Redesigning a minibinder for a Clostridium single-stranded DNA-binding protein

The target is single-stranded DNA-binding protein from Clostridium, possibly one domain of it: MNNVSLIGRITRDLELKDFNDGKGFYTKFTLAINRIQRKDSQPEADFINVLVWNTLAETMCKYLGKGSQIGLTGRLCSSSYIDKDGNKKYSMEVVAEDFKFLDKKKEIV

The starting design is a 72-residue minibinder: SGMSAEEAMVMFAHAIAQGPYSRKILKKMIKQLKAVLRNMDGEEDAEYRENLEGMLRHFERELAELEAEEAS

Predicted complex (target, then binder):
Amino acid sequence: MNNVSLIGRITRDLELKDFNDGKGFYTKFTLAINRIQRKDSQPEADFINVLVWNTLAETMCKYLGKGSQIGLTGRLCSSSYIDKDGNKKYSMEVVAEDFKFLDKKKEIV
Amino acid sequence: SGMSAEEAMVMFAHAIAQGPYSRKILKKMIKQLKAVLRNMDGEEDAEYRENLEGMLRHFERELAELEAEEAS
């Protein structure tokens, strides 16, 4: 079983990326998730990288932006990739499967 | 084949964002992507297959353009 459920805030405006000549899209963002604050400590957050595909990515880019609070469900994905210099890099990302608005939104259409 | 379709989509999405690549690296990536596609004969992977085929077309075009430039 591989299932992740998160509540957090989007840290930057979203950008929709095309990878298949208008037939495939993705977006990536970092979700800030507040930790349980200990007595006499400064507030801390975890920063979780999220990857979103296709129709879900289009919907999120349309309705969400920097500072949006969402609930998110997805899968944890461990992968590698090759950077432009040919070096193998490793990443761990949540691949989103669904989300819910947790802030009030005015632009519902 | 040890890479899932989802892992491949993540990896090659990063690669598209990074480009452009050298001829050697492009050939390596195309070979890997073709190997993933060969292992995806299940119908439940149809959306992943279309996306990965699009990524493959992207890299094959990049390689062809690079080779044409080198030949001129």

All structures and binding effects described here come from computation, and none has been measured.

What happens when the starting design, our first template, receives E7R/M55D, in its first and third helices?

Result: Computed binding goes down. The changes reverse one charge and replace a hydrophobic side chain with an acid. Neither design has a reliable placement on the target, so contacts cannot explain the drop.

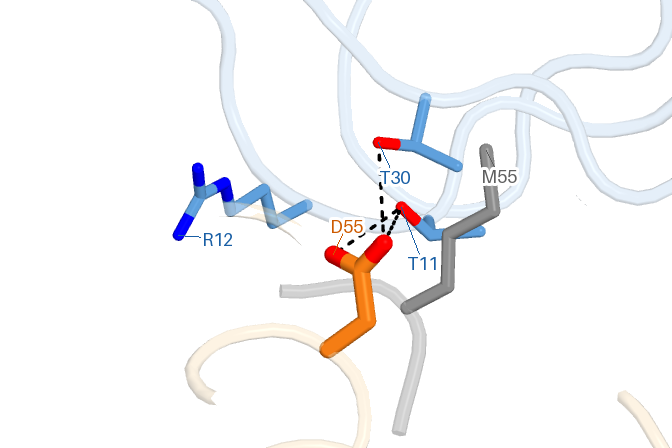
M55D near target Thr11, Arg12 and Thr30, with the old binder laid onto the new pose, the old side chain gray, the new one orange and target residues blue. Dashes in these pictures mark polar contacts in a single prediction; the discussion ignores those that don't recur across predictions.

How does E7V/I25R fare, in the first and second helices?

Result: Computed binding stays about level. Removing an acid and adding a base leaves the binder's placement uncertain, and the starting design remains the template.

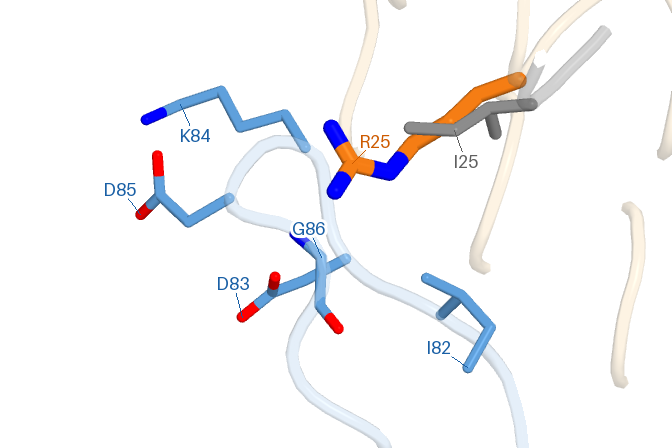
I25R with target Ile82, Asp83, Lys84, Asp85 and Gly86.

What does E7Q do on its own?

Result: The variant outperforms the template in silico and replaces it. The binder now has a defined pose, in which its Gln7 hydrogen-bonds through the side chain to the backbone of target Ser78, and through its own backbone to target Ser79. Glutamine resembles glutamate in shape, but its neutral amide can donate hydrogen bonds as well as accept them, which probably suits this target strand.

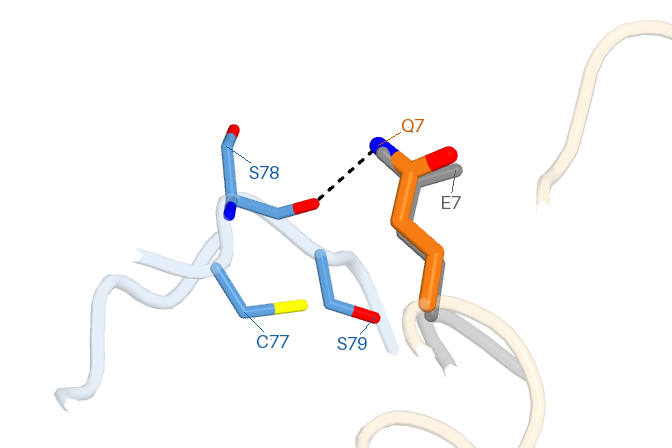
E7Q with target Cys77, Ser78 and Ser79.

What follows from V10I/G54N, in the first and third helices?

Result: Computed binding falls. In the template, binder Val10 rests against target Leu51, Cys77 and Ser79, while binder Gly54 grazes target Phe19 and Asn20. With both enlarged, the pose becomes uncertain. Either could be crowding the interface, and the variant is dropped.

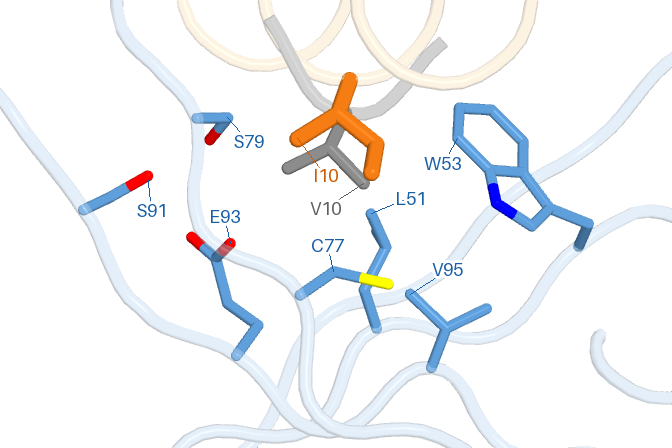
V10I with target Leu51, Trp53, Cys77, Ser79, Ser91, Glu93 and Val95.

How does the first helix respond to Q18W?

Result: This variant underperforms in silico. Binder Gln18 lies against target Tyr81 and Asp83, but with tryptophan there, no reliable pose emerges. The rigid double ring may be too bulky for the space.

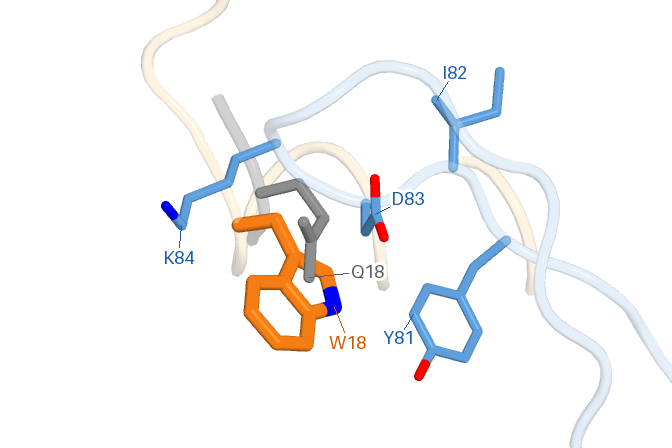
Q18W with target Tyr81, Ile82, Asp83 and Lys84.

And what about Q18A at the same position?

Result: Computed binding hardly moves. Binder Ala18 still meets target Tyr81 but no longer packs against Asp83, suggesting that the outer part of the glutamine contributes little. The template keeps Gln18.

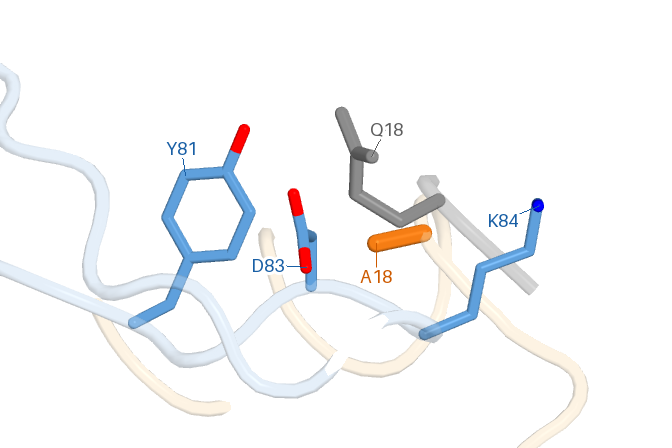
Q18A with target Tyr81, Asp83 and Lys84.

What is the effect of H58Y, in the third helix?

Result: The variant ties with the template in silico and is set aside. Binder His58 only brushes target Phe19, and tyrosine brushes Asp18 and Phe19. Both rings seem too peripheral here to matter much.

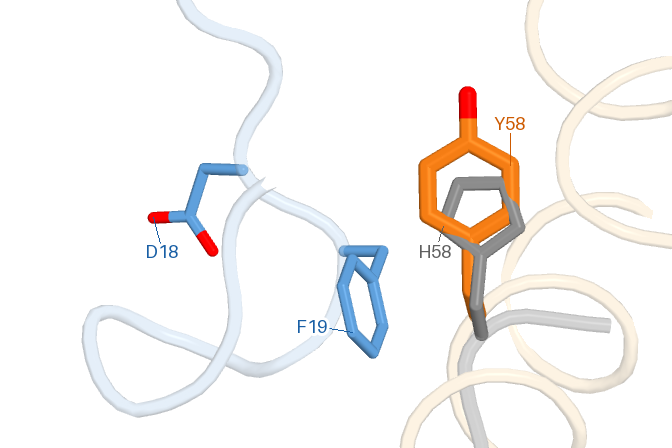
H58Y with target Asp18 and Phe19.

Where does M9Y/G54S take the design?

Result: Computed binding goes down sharply. Binder Met9 had nestled against target Trp53, and binder Gly54 had skimmed target Phe19 and Asn20; now the pose is unreliable. A stiff tyrosine may fail to follow the tryptophan's surface as flexible methionine can, though the serine could also be responsible. Neither change is kept.

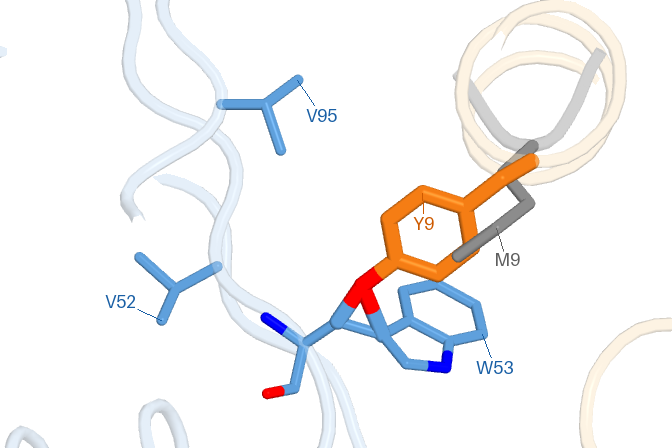
M9Y with target Val52, Trp53 and Val95.

What comes of two leucines in the third helix, E50L/G54L?

Result: The pair underperforms in silico and is discarded. Binder Glu50 and Gly54 made only glancing contact with the target loop around Asn20, yet replacing them leaves no dependable pose. Every variant replacing Gly54 has lost ground, hinting at limited room there, but each carried a second change.

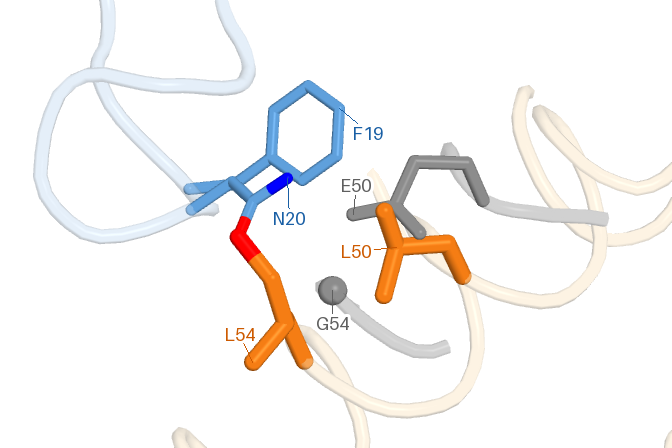
G54L and E50L with target Phe19 and Asn20.

How does R57Y, further along that helix, compare?

Result: Computed binding drops. Binder Arg57 hydrogen-bonds to target Asn20, despite sitting near the like charge of target Lys23. Tyrosine removes that charge, but the pose becomes uncertain. Arginine's reach and hydrogen bonding apparently outweigh any repulsion, and it stays.

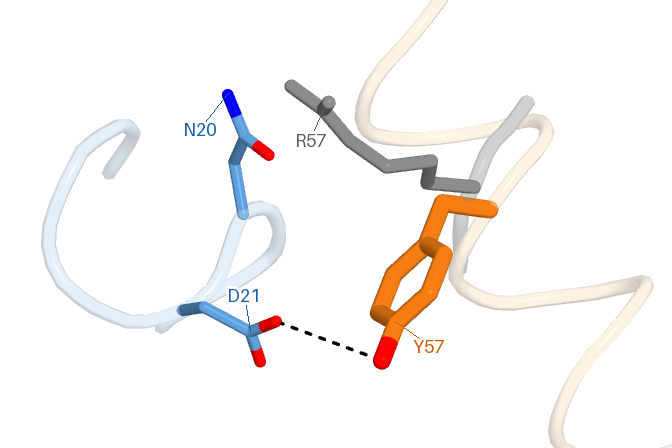
R57Y with target Asn20 and Asp21.

What does the isomer swap I16L do in the first helix?

Result: There is no real change in computed binding. Binder Ile16 leans on target Tyr26, whereas leucine leans on target Phe19. Trading one aromatic partner for another seems an even exchange, and Ile16 remains.

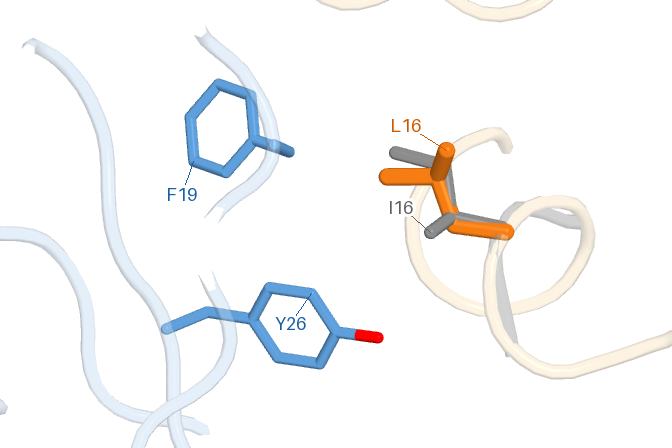
I16L with target Phe19 and Tyr26.

What happens one position along, with A17D?

Result: Computed binding goes up. Binder Ala17 scarcely reached target Tyr26 and Lys28. Aspartate packs against both, hydrogen-bonds to Tyr26 and forms salt bridges with target Lys17 and Lys28. A carboxylate is a natural partner for lysines and a tyrosine hydroxyl, which likely explains the gain. This variant becomes the template.

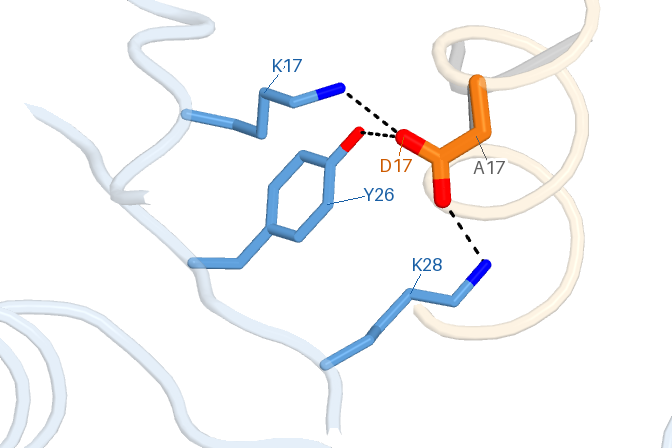
A17D with target Lys17, Tyr26 and Lys28.

How does the combination H14N/H58Y perform?

Result: It outperforms the template in silico, and both changes carry forward. Binder Asn14 keeps the histidine's hydrogen bonds to target Lys28, Ser91 and Glu93 and its packing on Tyr81, giving up only the packing on Ser91. Binder Tyr58 again just skims target Asp18 and Phe19. Since H58Y was neutral earlier, the compact amide may fit this polar site better, but H14N is not tested alone.

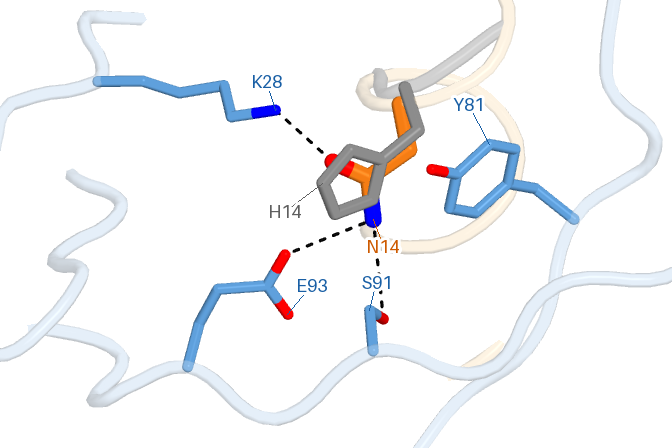
H14N with target Lys28, Tyr81, Ser91 and Glu93.

What does E47L do in the third helix?

Result: Computed binding holds steady. Binder Glu47 hydrogen-bonds to target Asn54, while leucine finds no lasting partner. Elsewhere, binder Tyr58 settles against target Phe19. The lost bond may be minor, or the new packing may offset it; the template is unchanged.

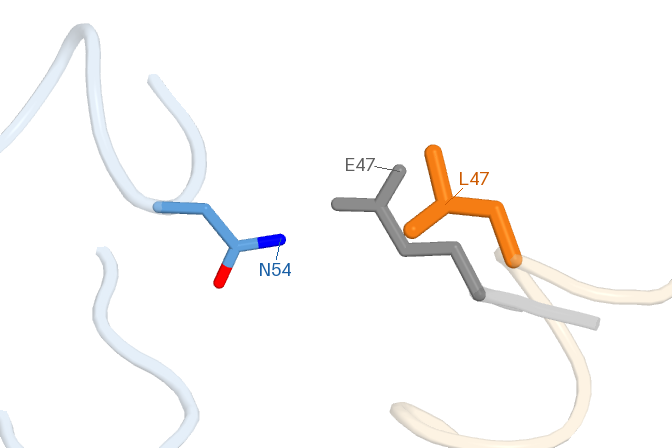
E47L with target Asn54.

What about reversing a charge in the same helix, with E50R?

Result: Computed binding rises, making this the new template. In the outgoing template, binder Glu50 has a hydrogen bond to target Asn20 and a salt bridge to target Lys23, whereas arginine merely grazes Asn20. Binder Lys28 also loses its packing on target Ile82. Binder Tyr58 gains packing on target Phe19, but it did so with E47L to no net benefit, so the contacts do not readily explain the gain.

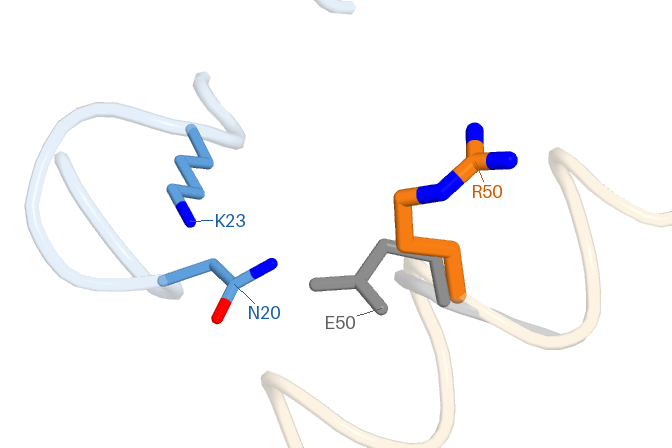
E50R with target Asn20 and Lys23.

How does Q18A/M55F fare, in the first and third helices?

Result: The variant outperforms in silico and takes over as the template. Binder Ala18 again keeps target Tyr81 and lets go of Asp83. Binder Phe55 lies against target Phe19 and Trp53, as methionine did, and its flat ring may fit these aromatic neighbours more snugly. Q18A was neutral on an earlier template, which points toward Phe55 without isolating its effect.

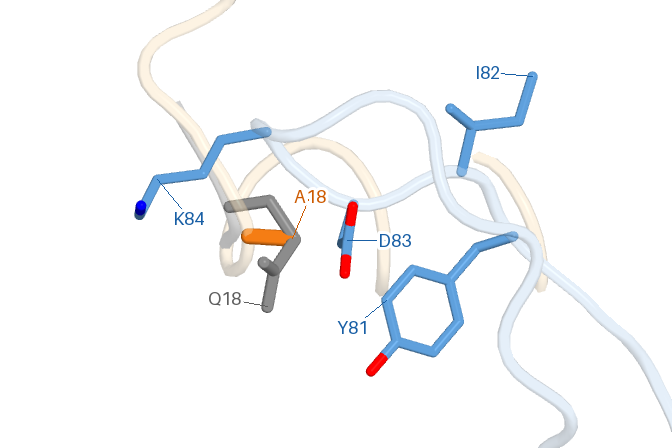
Q18A with target Tyr81, Ile82, Asp83 and Lys84.

What results from shortening side chains in the first and second helices, with M11A/L33V?

Result: Computed binding goes down, and the template stands. Binder Met11 packs against target Ser80 and Tyr81, while alanine only brushes these and Ser79. Binder Gln7 also loses its backbone hydrogen bond to target Ser79, and binder Ala13 its packing on target Trp53. Binder position 33 has no regular target contact in either form, so the missing methionine is the likelier cause, although valine could disturb the binder's own fold.

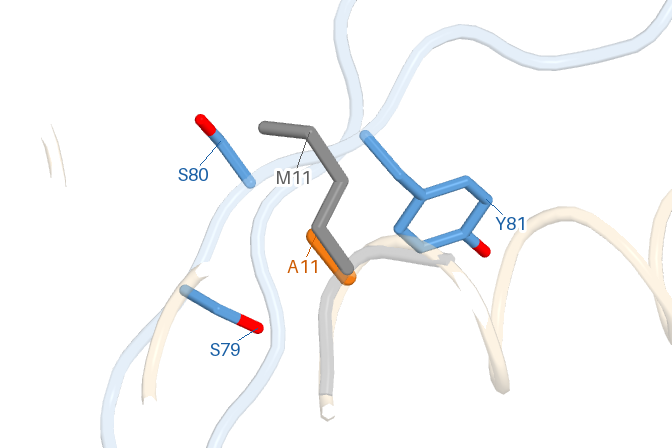
M11A with target Ser79, Ser80 and Tyr81.

What if the changes are E6S/M11A, both in the first helix?

Result: This pair underperforms in silico and is not kept. Binder Glu6 had a salt bridge to target Arg75, whereas serine just grazes target Cys77. Binder Ala11 again makes only light contact, and binder Gln7 again loses its bond to target Ser79, suggesting that Met11 helps seat the helix. Binder Lys28 regains packing on target Ile82, evidently too little to compensate.

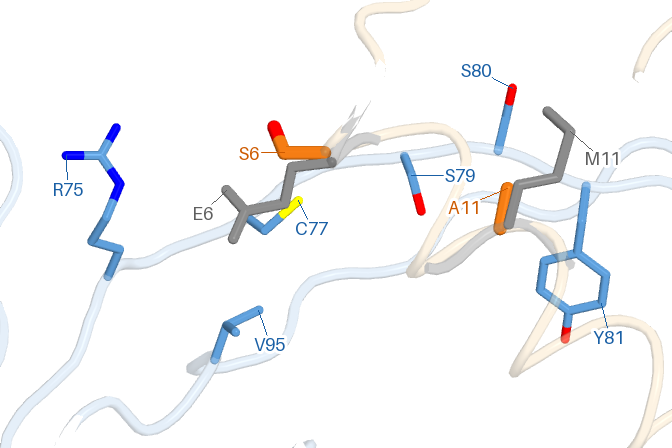
M11A and E6S with target Arg75, Cys77, Ser79, Ser80, Tyr81 and Val95.

What does E6S do alone?

Result: Computed binding declines. The short, neutral serine cannot replace binder Glu6's salt bridge to target Arg75 and finds no steady contact of its own. With the change isolated, that charge pair looks like a real contributor, and Glu6 stays.

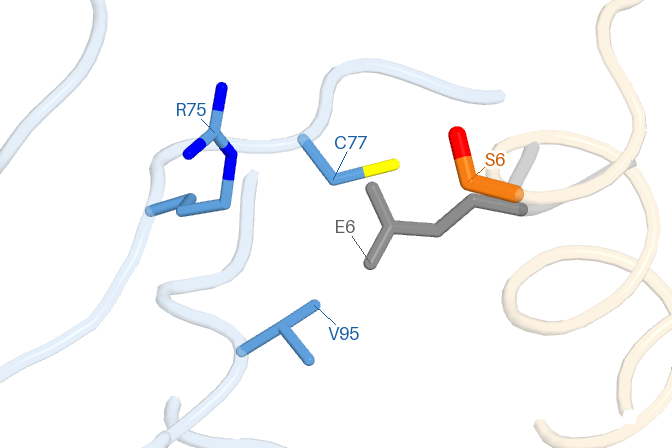
E6S with target Arg75, Cys77 and Val95.

The best design overall carries E7Q/H14N/A17D/Q18A/E50R/M55F/H58Y. It far outperforms the starting design in silico, and its interface is predicted with confidence.

Its sequence is: SGMSAEQAMVMFANAIDAGPYSRKILKKMIKQLKAVLRNMDGEEDAEYRRNLEGFLRYFERELAELEAEEAS

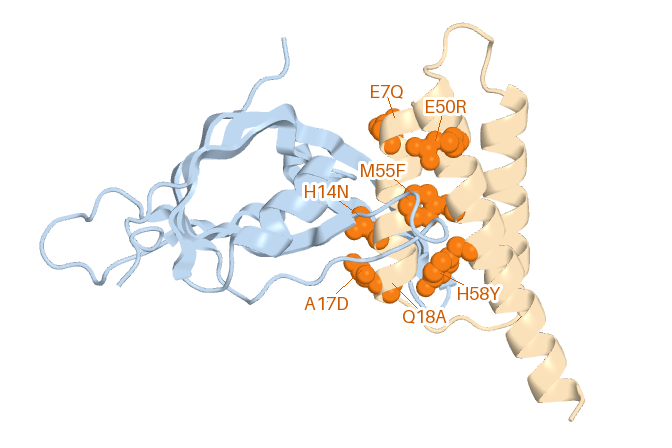
The whole final complex, with the target pale blue, the binder pale orange and side chains that differ from the start as orange spheres.

So what does this target want from a binder? The predictions favor a first helix lying across the target's strands with well-matched polar groups. That means acids at binder position 6, for target Arg75, and position 17, for target Lys17, Lys28 and Tyr26. It also means neutral amides at position 7, for the backbone of target Ser78, and probably position 14, for target Lys28, Ser91 and Glu93.

Around these, the models favor moderately sized nonpolar side chains: binder Met9 on target Trp53, Val10 on Cys77 and Ser79, Met11 on Ser80 and Tyr81, and Ala13 on Tyr26 and Trp53. Binder position 16 accepts isoleucine or leucine, and alanine suffices at 18. In the following loop, binder Tyr21, never varied, rests on target Ile82, Asp83 and Lys84.

The third helix covers the target loop around Phe19. Here the predictions favor binder Phe55 against target Phe19 and Trp53, Arg57 bonding to target Asn20 and, for unclear reasons, arginine over glutamate at 50. Binder Asn51 on target Phe19 and Arg61 paired with target Asp21 complete this patch, though neither was varied.

The predictions argue against tryptophan at binder position 18, tyrosine at 57 and losing the acid at 6. More tentatively, since these changes came only in pairs, they also discourage enlarging Met9, Val10 or Gly54, trimming Met11 and placing an acid at 55.